# Reshaping a nanobody against a putative quinol monooxygenase

The target is a putative quinol monooxygenase from Pseudonocardia sp.

Target sequence: MFDSPTPPTLLAKLTALPGKDNEVAALLAELAQEVRAEPGNVVFTVHRLRDDQNVFLVYEVYEDEHAFRAHMSTTHGLTFNERIETLVEGGASQLTWLTSNDT

Starting nanobody, numbered sequentially along the chain: EVQLVESGGGLVQAGGSLRLSCVASGITLRYSFLAWYRQPPGNERDWVATIYVKQPEYADSVKGRFTVSRDNAKNTLYLQMNSLEPEDTATYYCWDFNSGIWGQGTLVTVSS

All structures and outcomes here are computed predictions, and none comes from a measurement.

## Round 1: Y31F and N98V

The binder's Y31, in CDR1, rests against target L78, N81 and E85 and hydrogen-bonds to E85. Its N98, in CDR3, only grazes target R69, M72 and S73. Once Y31F and N98V are introduced, the predicted interaction strengthens, and both swaps are kept.

F31 gives up the hydrogen bond but retains its neighbours and adds target E82, while V98 stays peripheral. The ring seems to matter more than the hydroxyl, although neither swap can be credited alone.

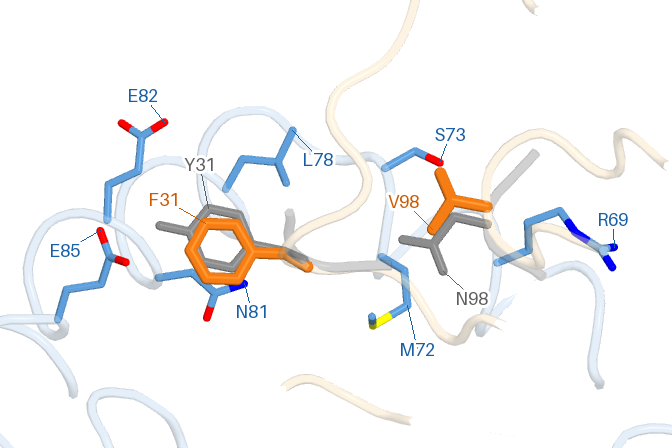
Y31F and N98V near target R69, M72, L78 and E85, with old side chains gray, new ones orange and target residues blue. The close-ups each come from a single predicted structure, whose polar contacts are dashed; the discussion ignores those that don't recur across predictions.

## Round 2: R30K

In CDR1, the binder's R30 forms a salt bridge with target E85. The R30K variant is predicted to be a stronger binder than the best design so far, and takes its place.

K30 pairs with both E82 and E85 on the target helix. Lysine preserves the positive charge and may fit between these acids more comfortably.

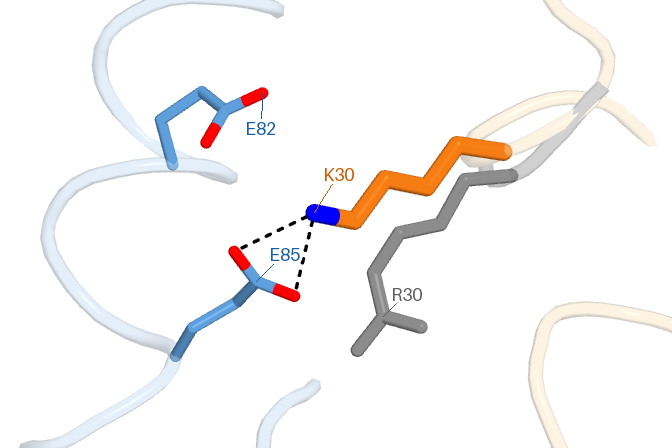
R30K beside target E82 and E85.

## Round 3: F31G

The binder's F31 lies against target L78, N81, E82 and E85. If F31G is made, the nanobody is expected to bind far worse, so F31 stays.

G31 merely brushes target M72. Removing the side chain probably leaves the helix surface uncovered and may loosen the loop.

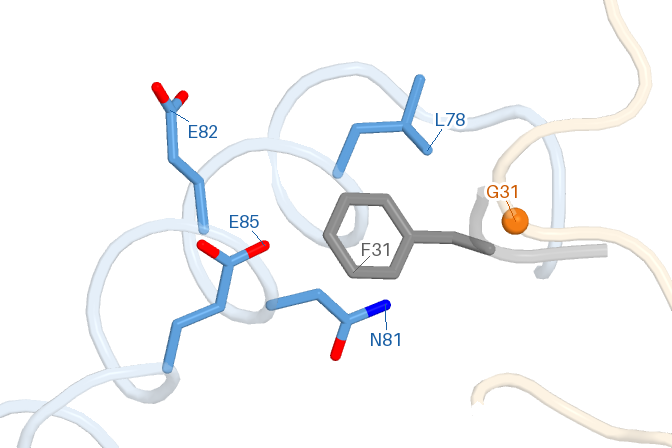
F31G with target L78, N81, E82 and E85.

## Round 4: F31H

Histidine offers a different ring to the same target patch of L78, N81, E82 and E85. With F31H on the binder, predicted binding is sharply down, and the swap is dropped.

The variant cannot be placed reliably, so contacts offer no explanation. A smaller, more polar ring may be a poor partner for target L78.

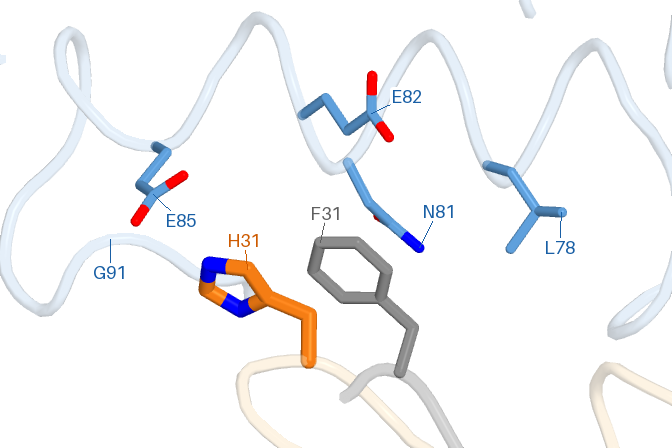
F31H with target L78, N81, E82, E85 and G91.

## Round 5: F33A

The binder's F33, also in CDR1, nestles among target F2, F68, M72, L95 and W97. Predicted affinity for F33A is severely compromised, and F33 is retained.

No trustworthy arrangement of the complex emerges. Alanine's methyl group is presumably too small to fill this hydrophobic pocket.

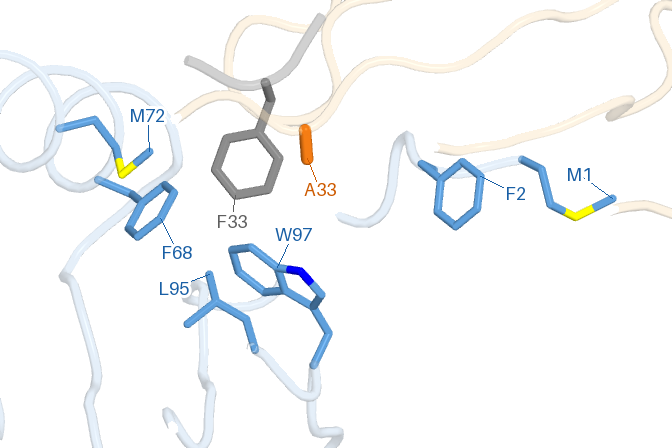
F33A among target F2, F68, M72, L95 and W97.

## Round 6: F33P and Y52R

This round changes the binder's pocket residue F33 together with Y52, a CDR2 residue touching target L95. The predicted effect of F33P with Y52R is that binding gets much weaker, and neither swap is kept.

The binding geometry is uncertain. Proline could distort the backbone, and arginine brings charge to a nonpolar surface, but their effects cannot be separated.

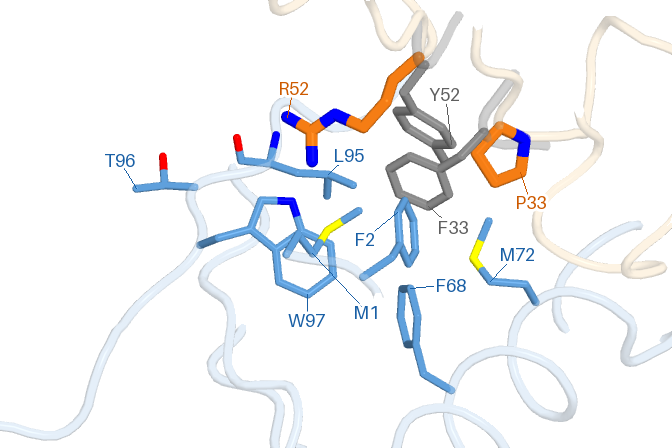
F33P and Y52R, laid onto the earlier design's pose, near target F2, F68, M72, L95 and W97.

## Round 7: K30H

The binder's K30 makes salt bridges with target E82 and E85. Once K30H is introduced, the modelled interaction weakens, so lysine remains.

H30 only hydrogen-bonds to target E85. Histidine is mostly uncharged at neutral pH, and the lost attraction apparently outweighs a new hydrogen bond from binder Q55 to the backbone of target S93.

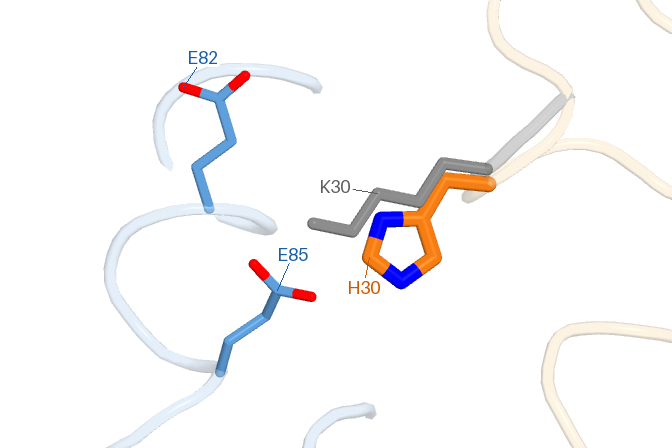
K30H beside target E82 and E85.

## Round 8: Y52F and F97Y

The binder's Y52 touches target L95. Its F97, in CDR3, sits against target F2, E65, F68 and R69, with a hydrogen bond from its backbone to R69. The variant carrying Y52F and F97Y is a weaker predicted binder than the best design so far and is set aside.

F52 adds contact with target M72, and Y97 gains hydrogen bonds to target E65 and R69. These gains do not explain the decline. Burying the new hydroxyl may cost more than it returns, but either swap could be responsible.

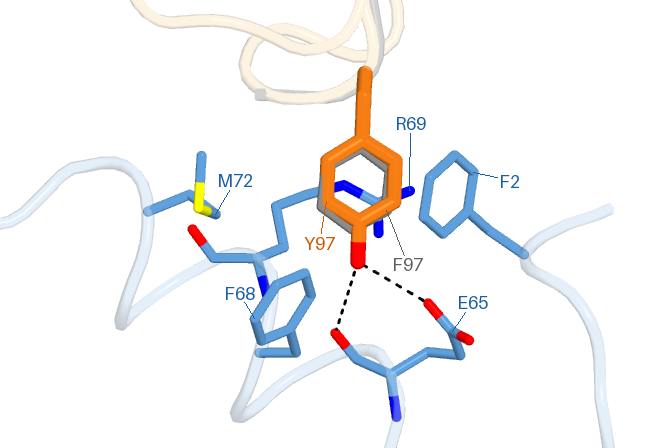
F97Y with target F2, E65, F68, R69 and M72.

## Round 9: F31I and F33I

The binder's F31 covers the target helix around L78, while its F33 fills the hydrophobic pocket. If both become isoleucine, the nanobody is predicted to bind far worse, so both rings stay.

There is no dependable pose to inspect. Hydrophobicity alone seems insufficient at one or both positions, perhaps because a branched chain cannot mimic a flat ring.

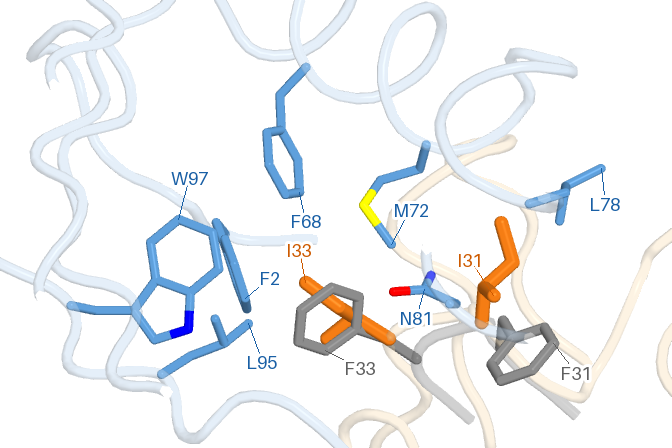
F31I and F33I near target F2, F68, M72, L78, N81, L95 and W97.

## Round 10: F31L

Leucine now replaces the ring lying along target L78, N81, E82 and E85. With F31L on the binder, computed binding is far down against the best design so far, which stands.

The variant's placement is unresolved. Leucine is nonpolar but may lack the breadth to cover this patch.

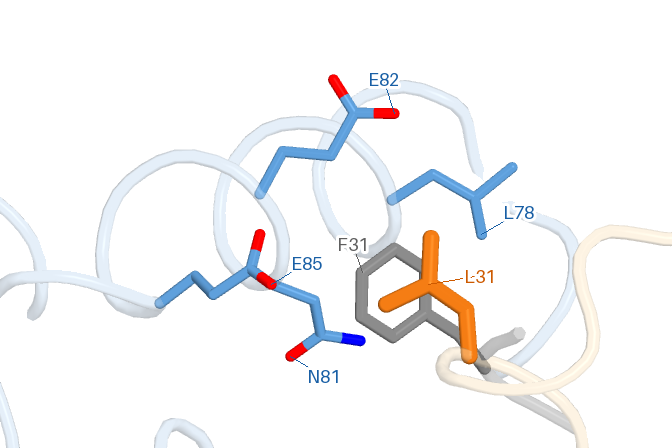
F31L with target L78, N81, E82 and E85.

## Round 11: F33V

The binder's F33 reaches target F2, F68, M72, L95 and W97. Modelled affinity for F33V is heavily compromised, and the swap is discarded.

V33 touches only target F2, which suggests that a short side chain leaves most of the pocket empty.

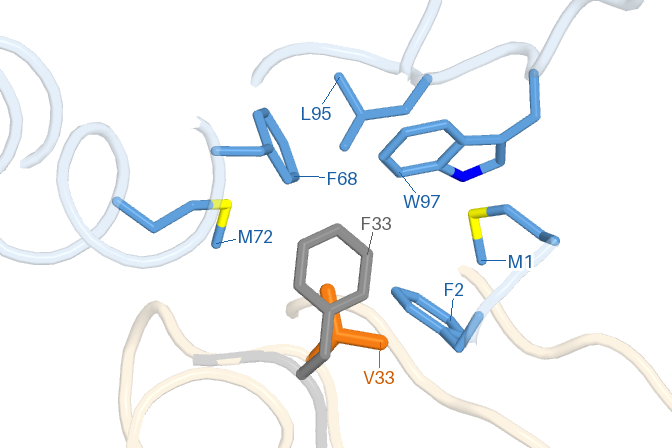
F33V among target F2, F68, M72, L95 and W97.

## Round 12: F33S

Serine takes the place of the binder's F33 in that same pocket. The expected effect of F33S is that binding gets much weaker, so nothing changes in the best design so far.

The nanobody finds no convincing position on the target. A small, polar side chain plausibly offers little to these greasy surroundings.

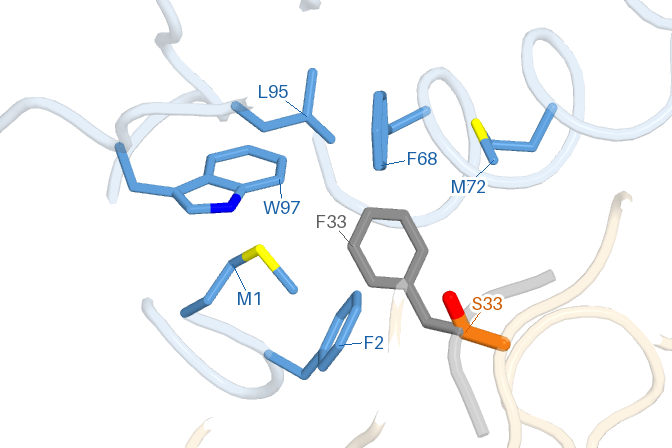
F33S, laid onto the earlier design's pose, among target F2, F68, M72, L95 and W97.

## Round 13: F31S and F97Y

The binder's F31 contacts target L78, N81, E82 and E85, and its F97 contacts target F2, E65, F68 and R69. Once F31S and F97Y are introduced, the predicted interaction weakens greatly, and both are dropped.

S31 just skims target N81. Y97 hydrogen-bonds to the backbone of target E65, but both it and binder W95 lose touch with target F2. Earlier rounds make the missing ring at 31 a likely contributor, though F97Y may share the blame.

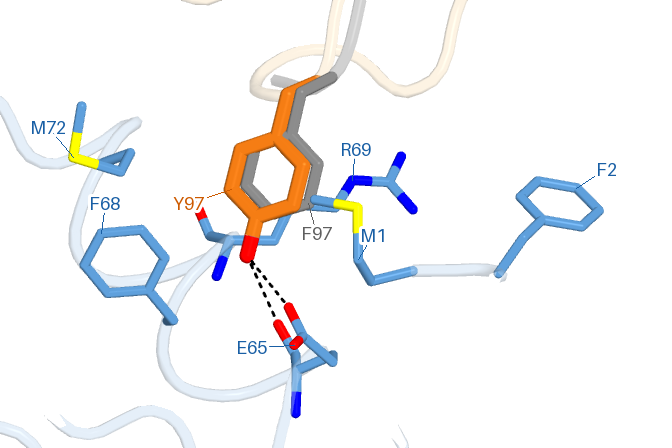
F97Y near target F2, E65, F68 and R69.

## Round 14: Y52V

The binder's Y52 leans on target L95. The Y52V variant is predicted to be a far weaker binder than the best design so far, so tyrosine stays.

Its contacts cannot be assigned with confidence. The ring may support the interface or CDR2 more than its modest contact suggests.

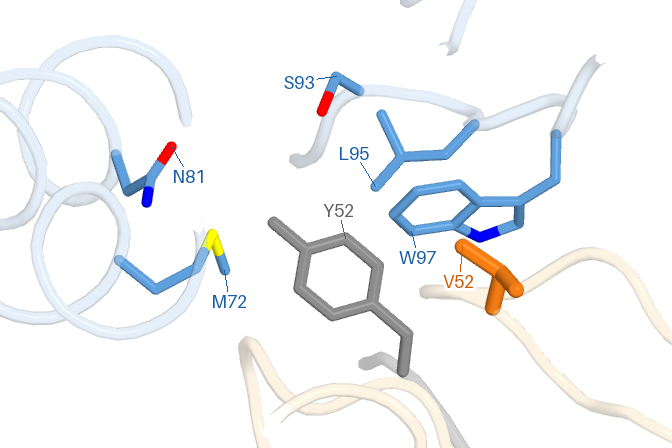
Y52V with target M72, N81, S93, L95 and W97.

## Round 15: G100D

The binder's G100, in CDR3, has no lasting contact with the target. If G100D is made, the nanobody is expected to bind better, and this becomes the best design so far.

D100 rests against target R69 and forms a salt bridge with it. The gain probably comes from adding a complementary charge while leaving the aromatic core intact.

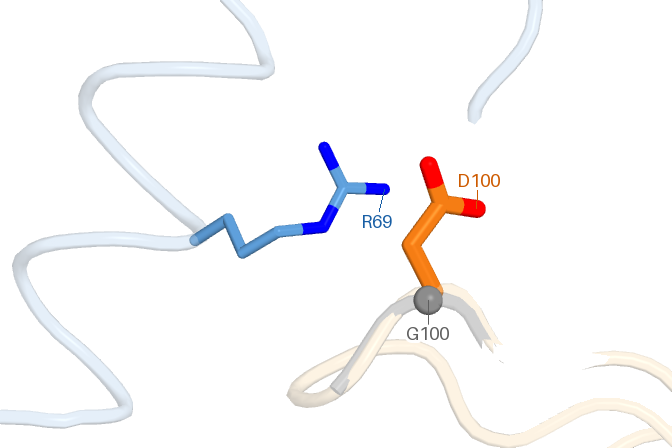
G100D beside target R69.

## Round 16: F31L

F31L returns with binder D100 in place and F31 still against target L78, N81, E82 and E85. Predicted binding is down relative to the best design so far, and F31 is kept.

L31 reaches only target N81. The setback is milder than in round 10, but leucine again appears to cover too little of the helix.

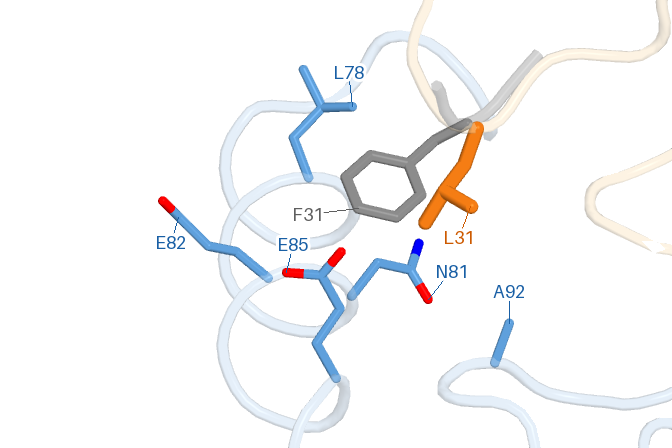
F31L with target L78, N81, E82, E85 and A92.

## Round 17: K54Q

The binder's K54, in CDR2, makes only glancing contact with target G90. Predicted affinity for K54Q is essentially unaltered, and the swap is not carried forward.

Q54 has no steady partner. Binder Q55 gains a hydrogen bond to the backbone of target S93 but stops resting on target L95. Position 54 seems to contribute little, and the neighbouring changes may cancel.

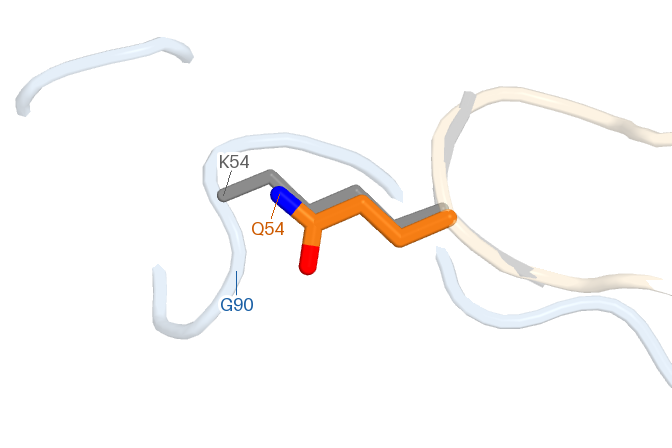
K54Q beside target G90.

## The resulting design

The best design overall carries R30K, Y31F, N98V and G100D. It is predicted to bind far better than the starting nanobody, with a confidently modelled interface.

Final sequence: EVQLVESGGGLVQAGGSLRLSCVASGITLKFSFLAWYRQPPGNERDWVATIYVKQPEYADSVKGRFTVSRDNAKNTLYLQMNSLEPEDTATYYCWDFVSDIWGQGTLVTVSS

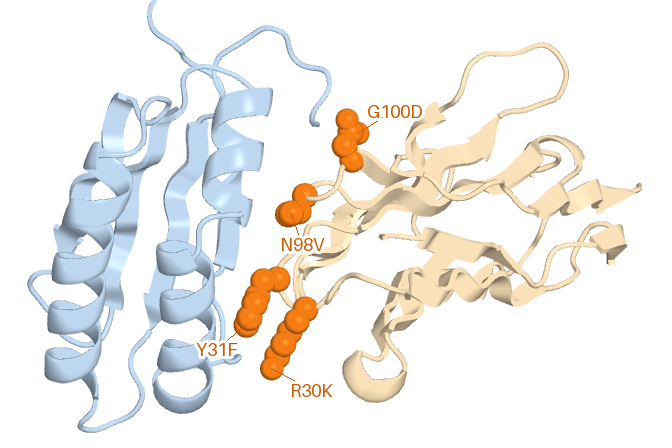
The whole final complex, with the target pale blue, the binder pale orange and side chains that differ from the start as orange spheres.

## What this target wants

The predictions favor an aromatic core on the binder: F31 along the target helix from L78 to E85, and F33 in the pocket of target F2, F68, M72, L95 and W97. They also favor retaining binder Y52 against target L95 and binder F97 against target F68 and R69, although F97 is never changed alone.

Around that core, they favor complementary charges. Binder K30 pairs with target E85, though its bridge to E82 is absent from the final model, and binder D100 pairs with target R69.

The swaps to avoid, by these predictions, are small or aliphatic residues at binder positions 31 and 33, histidine at 30 or 31, and valine at 52. Extra hydrogen bonds alone do not ensure a better predicted binder.